# A nanobody against a cyanobacterial DUF433 protein

Let us begin on the surface that the nanobody covered. Our target, a DUF433 domain-containing protein from Cyanobacteriota, presented a mostly helical patch, with aromatic side chains on one side and an acidic stretch running toward the C-terminus on the other.

Here is the target: MNKRTQLLEVIAALPEELVDQALNYVQMLQHPIQITPGVCGGQARIRNTRIPLWTLVSYRQQGAPDEELLANYPGLTAEDLSAAWHYYEQNPEQIDQEIAQDDLV

And the starting nanobody: EVQLVESGGGLVQPGGSLTLSCAASGFTVDGQFMAWYRQAPGKKRELVAGIRPRDRTFYMDSVKGRFTISRDNAKNSVYLQMNSLRAEDTAVYYCARVFLDLASPRKEHHWGQGTLVTVSS

Modelled complex:
């Protein structure tokens, strides 16, 4: 039995109270960068964390290696960082502007 | 000690041009994220334009097509060329190095004292 068929069978048998949770998990596997109004000011973030991409990109551009970032953000994985760098390459102006905004709060 | 000194401001008529300079000391502008901001009387300081590592530039919509940011590593300086100036461009202009301290994730821009640009008939 192939893994796709097994996955479909498991999903079809899920209790209704778990469906939202499972859907969210699958969406995070497909789209590790999330944008949600009201979370991180609507800025791009890593999965369901409150870690904005612009923060990680700023540190990286200032010379922080991935291993230092992972040490300071223990809930992140190397795959999370790879996804962040890819997102930045596709959205550089968005993230550069977020880094440069003057936070007068 | 990081220092930024803005210069080149002055009085100019609408439609005119002006070049602002930002001389840096205590660090090398090469490879740095540098930006220009402006603050009109009674307004919050606002981002105008930026130049990031590897010289990728960006501009806020209010100035796109009229302003150009650049850097000259030999003079350790950043410039803002302002063309087609309008009355609403009147402000004190500030240069900054955009910096985020990893030990304290709070933005810590290094600011100069600013240079005044007045656009008036």
């Amino acid at each position: 039995m192939n893994k796709r068929t097994q996955l479909l069978e498991v999903i079809a048998a899920l209790p209704e109270e778990l469906v939202d949770q499972a859907l969210n998990y699958v969406q995070m596997l497909q789209h590790p960068i999330q944008i949600t109004p009201g979370v991180c000011g609507g800025q791009a973030r890593i999965r369901n964390t409150r870690i904005p991409l612009w923060t990680l990109v700023s540190y990286r551009q200032q010379g922080a290696p991935d291993e230092e970032l992972l040490a300071n953000y223990p809930g992140l994985t190397a795959e999370d960082l790879s996804a962040a760098w890819h997102y930045y390459e596709q959205n550089p102006e968005q993230i550069d502007q977020e880094i440069a905004q003057d936070d007068l709060v | 000690e990081v220092q930024l000194v803005e210069s080149g401001g002055g009085l100019v008529q609408p439609g005119g041009s002006l070049t602002l300079s930002c001389a840096a000391s205590g660090f090398t502008v090469d490879g740095q994220f540098m930006a220009w901001y402006r603050q009109a009387p009674g307004k919050k300081r606002e981002l105008v334009a930026g130049i990031r590592p590897r010289d990728r530039t960006f501009y806020m919509d209010s100035v796109k097509g009229r302003f150009t940011i650049s850097r000259d590593n030999a003079k350790n300086s950043v410039y803002l060329q302002m063309n087609s100036l309008r009355a609403e461009d009147t402000a004190v202009y500030y240069c900054a190095r955009v910096f985020l301290d990893l030990a304290s994730p709070r933005k810590e821009h290094h600011w100069g004292q600013g240079t005044l640009v007045t656009v008036s008939s």

Every structure and binding outcome we will discuss was computed, and none was measured. A script chose the mutations, applying each set to the best design so far, which I will call the reference. Numbering is sequential along each chain and follows no antibody scheme.

## 1. Phe58Ser, Leu100Ile, Lys107Arg

With Phe58Ser, Leu100Ile and Lys107Arg, the nanobody was predicted to bind far more loosely. In the reference, Phe58 in CDR2 lay against target Glu93, Asp96 and Gln97. In CDR3, Leu100 nestled among target Trp54, Thr55, Ser58 and Tyr59, while Lys107 hydrogen-bonded to the target backbone at Glu98, Ile99 and Gln101. The variant had no reliable pose, and no single mutation could be blamed.

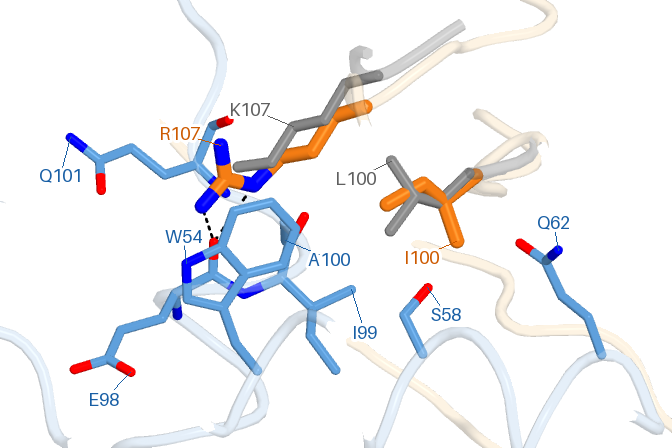
Lys107Arg and Leu100Ile, with old side chains gray, new ones orange, and target residues including Trp54, Ser58 and Ile99 blue. Here and below, any dashes link polar atoms that lie close in one sampled model; the text counts only contacts that most of the models share.

## 2. Phe99Tyr, Leu102Ile, Lys107Ile

If the binder carried Phe99Tyr, Leu102Ile and Lys107Ile, its affinity was expected to fall sharply. In the reference CDR3, Phe99 touched target Gln62 and Leu102 touched target Tyr59. The new contacts could not be trusted, but losing the lysine's charge, and its salt bridge to target Asp103, was chemically the most drastic change.

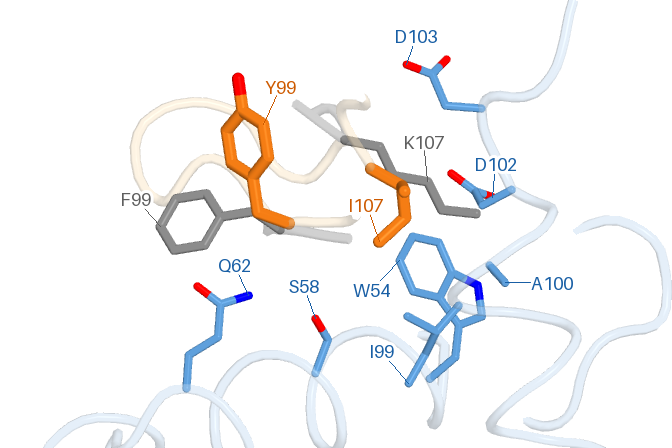
Lys107Ile and Phe99Tyr with target Trp54, Gln62 and Asp103.

## 3. Phe58Leu

Predicted affinity for Phe58Leu showed no real departure from the reference, which stayed in place. Leucine still met target Asp96 and Gln97 but lost Glu93, while binder Leu102 picked up target Asn72. An aromatic ring therefore seemed dispensable here.

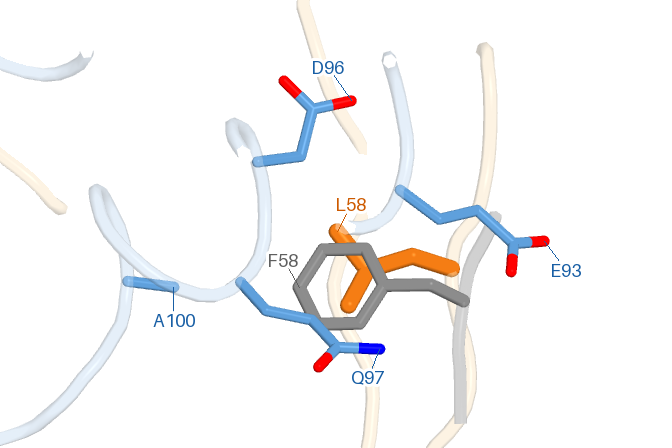
Phe58Leu with target Glu93, Asp96 and Gln97.

## 4. Leu102Asp, Pro105Val, Lys107Phe

For Leu102Asp, Pro105Val and Lys107Phe, the model expected binding to fall steeply. No dependable complex emerged. Binder Pro105 had held no steady contact, but phenylalanine could not replace the lysine's hydrogen bonds, and an added negative charge may have suited this acidic surface poorly.

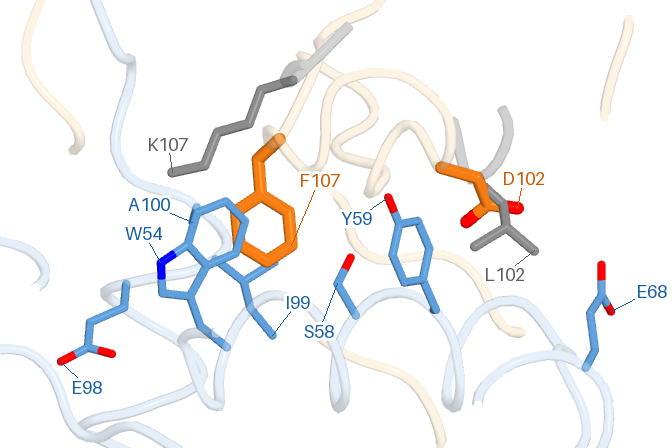
Lys107Phe and Leu102Asp, laid onto the reference pose, with target Trp54, Tyr59 and Glu68.

## 5. Leu102Ile, Lys107Ile

Carrying Leu102Ile and Lys107Ile, the nanobody was predicted to bind far worse than the reference. Its placement was again uncertain. This repeated trial 2 without Phe99Tyr, so these two mutations sufficed for a large loss.

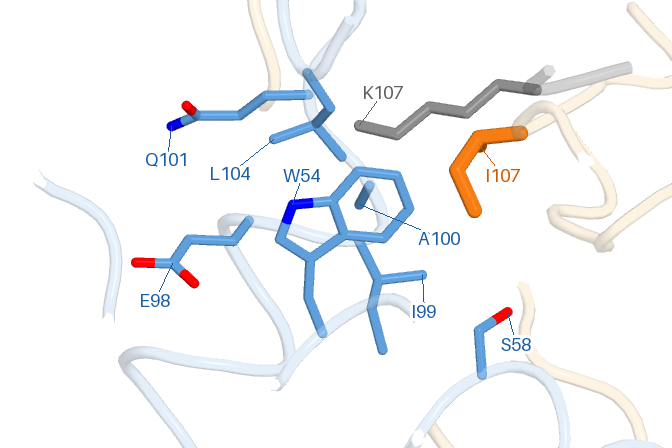
Lys107Ile with target Trp54, Glu98, Ile99 and Gln101.

## 6. Pro105Thr

With Pro105Thr, the nanobody was predicted to bind more tightly, and it became the reference. The threonine only grazed target Tyr59. Elsewhere, binder Pro53 reached target Gln61 and binder Phe58 reached target Ala100, while other packing was lost. Removing proline may have let CDR3 settle differently, though the contacts gave no clear explanation.

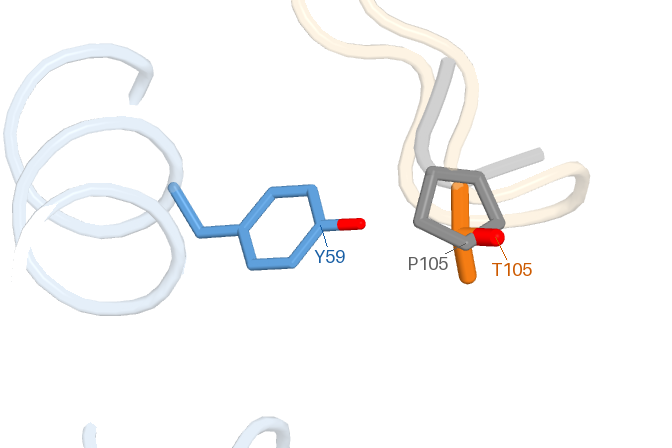
Pro105Thr with target Tyr59.

## 7. Phe33Arg, Asp101Ile, Leu102Tyr

If the binder carried Phe33Arg, Asp101Ile and Leu102Tyr, its computed affinity dropped greatly. Phe33 in CDR1 had covered target Asp96, Ile99 and Ala100, and binder Leu102 had rested on target Tyr59 and Glu68. Arginine may have fitted the partly nonpolar patch badly, but without a credible pose the cause stayed open.

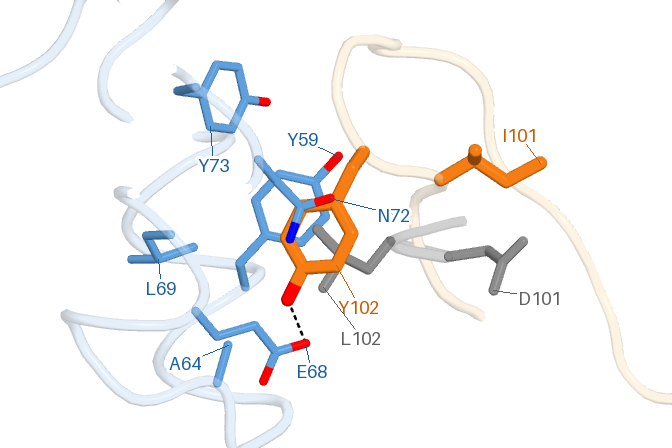
Leu102Tyr and Asp101Ile with target Tyr59, Glu68 and Asn72.

## 8. Arg52Tyr, Phe99Trp

Predicted affinity for Arg52Tyr with Phe99Trp showed a large decline from the reference. Arg52 in CDR2 had formed a salt bridge with target Asp96 and a hydrogen bond to target Tyr88. The variant could not be placed reliably, perhaps because the bulky rings crowded the interface.

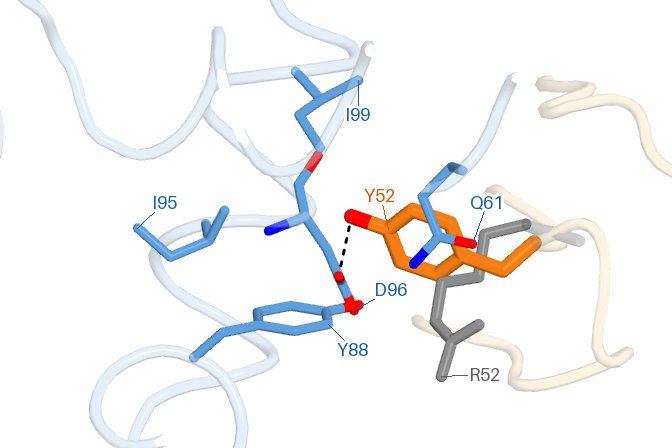
Arg52Tyr with target Gln61, Tyr88 and Asp96.

## 9. Asp30Ser, Arg52Thr, Arg54Gly

For Asp30Ser, Arg52Thr and Arg54Gly, the model expected binding to rise, and all three were carried forward. Threonine gave up the arginine's polar bonds and simply sat against target Asp96, while binder Arg56 took over the salt bridge. Binder positions 30 and 54 had no steady contact before or after. So Arg52 was replaceable, although the gain belonged to the set.

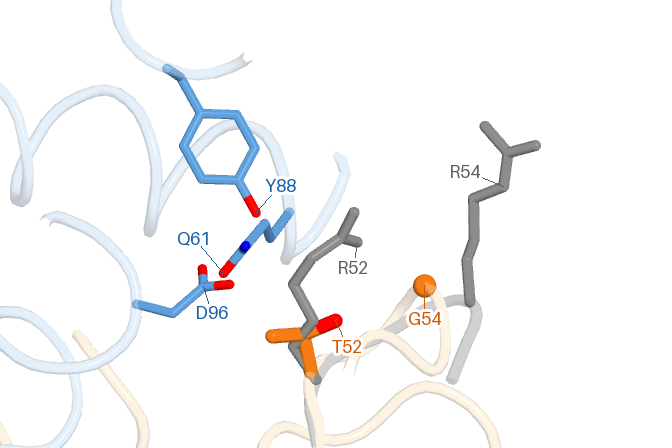
Arg52Thr and Arg54Gly with target Gln61, Tyr88 and Asp96.

## 10. Phe58Tyr

With Phe58Tyr, the nanobody was predicted to bind more loosely. The ring kept target Asp96, Gln97 and Ala100 but lost Glu93, and binder Val98 slipped off target Ala100. Since leucine had lost Glu93 harmlessly, the likelier cost lay in accommodating the added hydroxyl.

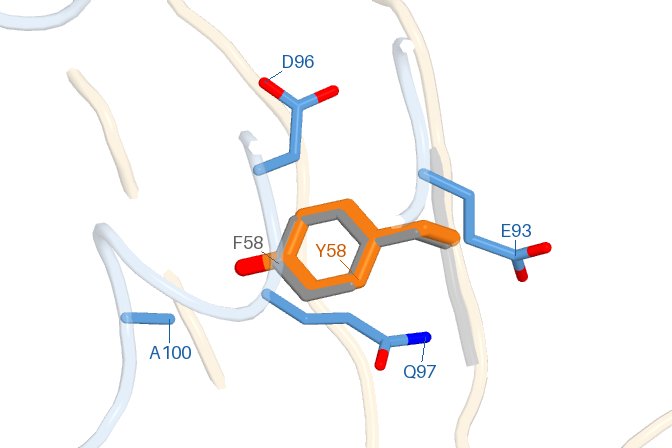
Phe58Tyr with target Glu93, Asp96, Gln97 and Ala100.

## 11. Phe99Tyr, Leu102Gln

If the binder carried Phe99Tyr and Leu102Gln, its affinity was expected to rise, and both joined the reference. Tyrosine touched target Gln62 as phenylalanine had. Glutamine stayed against target Tyr59 and turned a packing contact with target Glu68 into a hydrogen bond. An amide plausibly suited that carboxylate better, but neither mutation was tested alone.

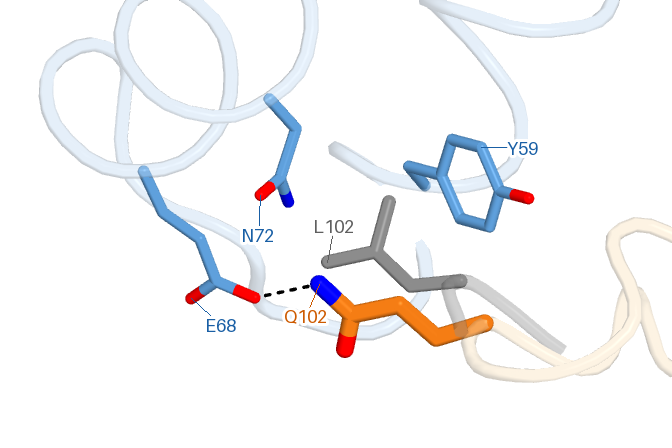
Leu102Gln with target Tyr59, Glu68 and Asn72.

## 12. Thr52Ile, Phe58His, Tyr59Trp

Predicted affinity for Thr52Ile, Phe58His and Tyr59Trp showed a steep decline. Isoleucine retained target Asp96. Histidine hydrogen-bonded to that aspartate but left target Gln97 and Ala100 for Pro92 and Glu93. The binder's own positions 59 and 60 also lost touch with target Gln97, so uncovering that residue may have outweighed the new bond.

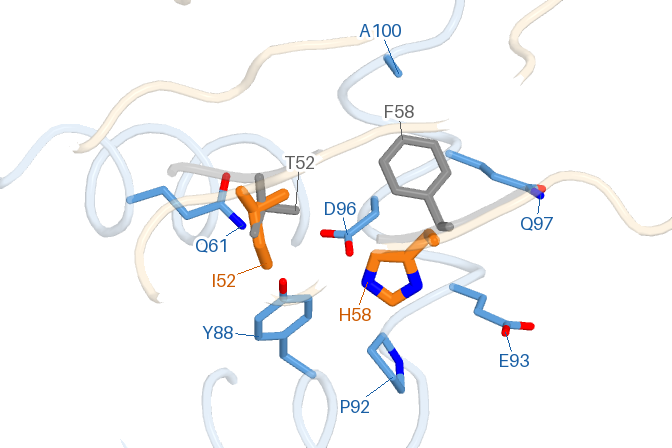
Phe58His and Thr52Ile with target Pro92, Asp96 and Gln97.

## 13. Phe33Met, Thr52His

For Phe33Met and Thr52His, the model expected binding to fall. Histidine kept the contact with target Asp96, whereas methionine reached only target Ile99, giving up the ring's hold on Asp96 and Ala100. That suggested a broad ring was useful at binder position 33, without clearing the histidine.

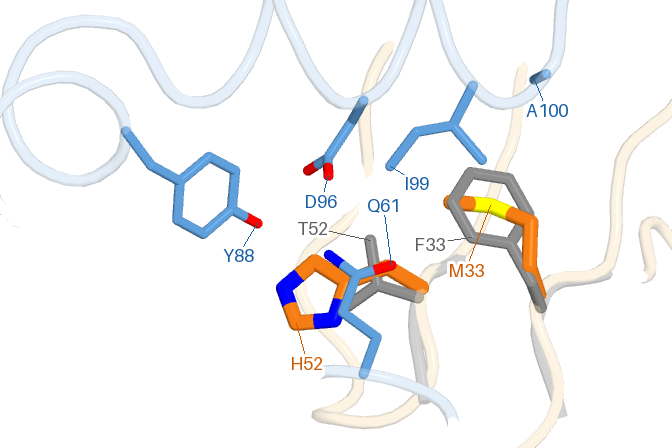
Phe33Met and Thr52His with target Asp96, Ile99 and Ala100.

## 14. Phe33Ser, Thr52Ser, Lys107Leu

Carrying Phe33Ser, Thr52Ser and Lys107Leu, the nanobody was predicted to bind far worse. No trustworthy pose remained. Both the ring over target Ile99 and the amine bonded to the target backbone were gone, and either loss could have contributed.

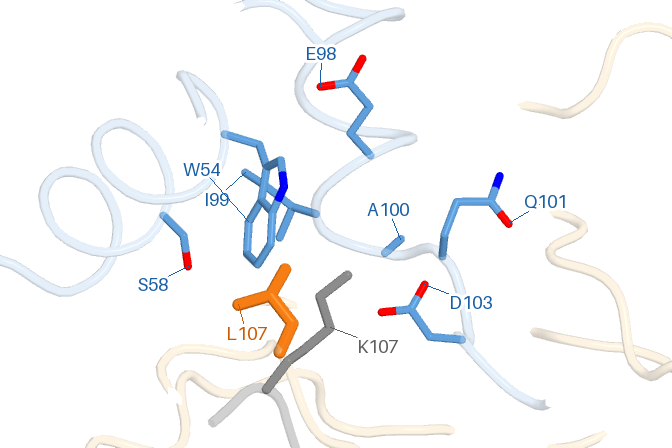
Lys107Leu, laid onto the reference pose, with target Trp54, Glu98 and Ile99.

## 15. Tyr99Arg, Gln102Leu, Thr105Gly

With Tyr99Arg, Gln102Leu and Thr105Gly, the nanobody was predicted to bind much like the reference, which was retained. Arginine only brushed target Gln62, leucine traded the hydrogen bond to target Glu68 for packing, and glycine still skimmed target Tyr59. The contacts did not explain the even result, which cautioned against leaning heavily on that hydrogen bond.

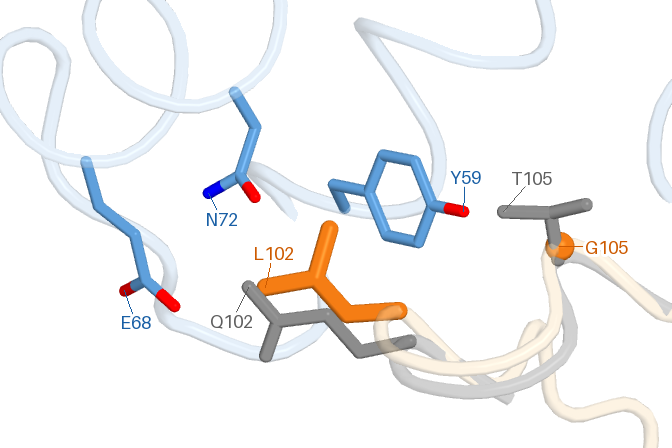
Gln102Leu and Thr105Gly with target Tyr59, Glu68 and Asn72.

## 16. Phe58Ile, Leu100Tyr

If the binder carried Phe58Ile and Leu100Tyr, its modelled affinity fell. Isoleucine exchanged target Ala100 for Glu93. Tyrosine found a hydrogen bond to target Tyr73 but lost leucine's packing on target Ser58 and Tyr59, and neighbouring CDR3 hydrogen bonds to target Tyr59 and Glu68 disappeared. The larger side chain may have displaced the loop.

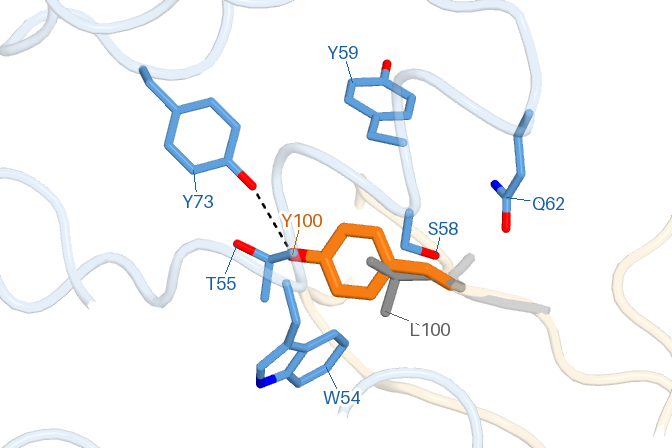
Leu100Tyr with target Trp54, Ser58, Tyr59 and Tyr73.

## 17. Lys107Tyr

Predicted affinity for Lys107Tyr showed a decline from the reference. Tyrosine hydrogen-bonded to the backbone of target Ile99 and touched target Asp102, but lost the bonds to target Glu98 and Gln101 and the packing on Trp54. Binder Leu100 also withdrew from target Thr55 and Ser58. This trial isolated the lysine, whose compact, charged tip probably suited the carbonyls exposed at the end of the target helix.

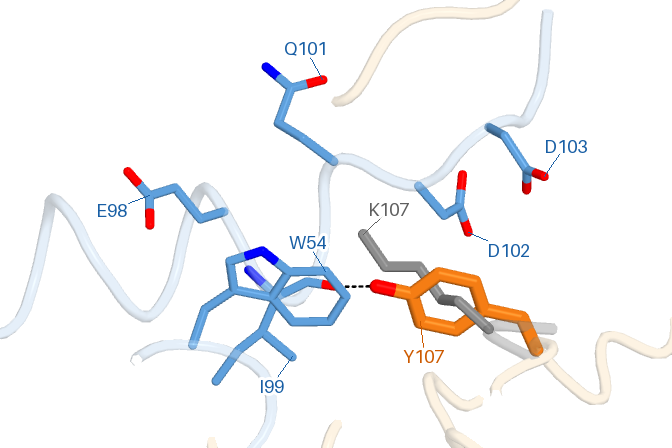
Lys107Tyr with target Trp54, Glu98, Ile99 and Gln101.

## What this target wants from a binder

The best design came from trial 11 and was predicted to bind far better than the start. It carried Asp30Ser, Arg52Thr, Arg54Gly, Phe99Tyr, Leu102Gln and Pro105Thr.

Here is its sequence: EVQLVESGGGLVQPGGSLTLSCAASGFTVSGQFMAWYRQAPGKKRELVAGITPGDRTFYMDSVKGRFTISRDNAKNSVYLQMNSLRAEDTAVYYCARVYLDQASTRKEHHWGQGTLVTVSS

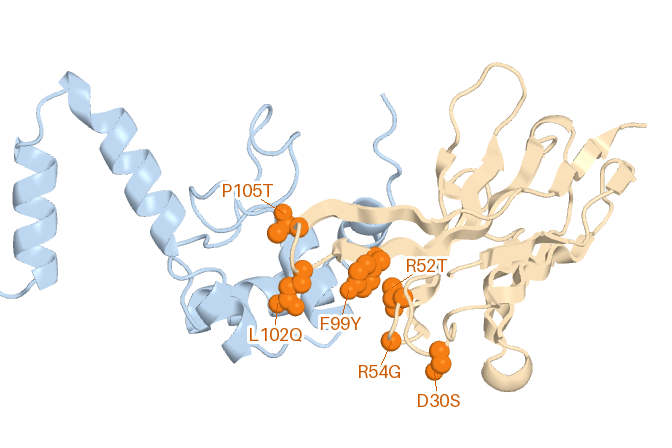
The final complex, with the target pale blue, the binder pale orange, and side chains that differ from the start as orange spheres.

So what should we take away? The predictions favored lysine at binder position 107, facing the target backbone at Glu98, Ile99 and Gln101. Every variant without it fared worse, even one with arginine. They also favored Leu100 against target Trp54, Thr55, Ser58 and Tyr59, and Phe33 over target Asp96, Ile99 and Ala100, though both were changed only alongside other residues. At binder position 58, they favored a nonpolar side chain, phenylalanine or leucine, against target Asp96 and Gln97.

Binder positions 99, 102 and 105 allowed more variety, with threonine preferred to proline at 105. Threonine also served at 52, beside target Asp96. Framework salt bridges, from binder Arg45 to target Asp102 and binder Lys64 to target Glu93, appeared in both the starting and final designs but went untested.

The predictions argued against replacing Lys107 or putting a polar ring at binder position 58 and, more tentatively, against removing the ring at 33 or enlarging 100.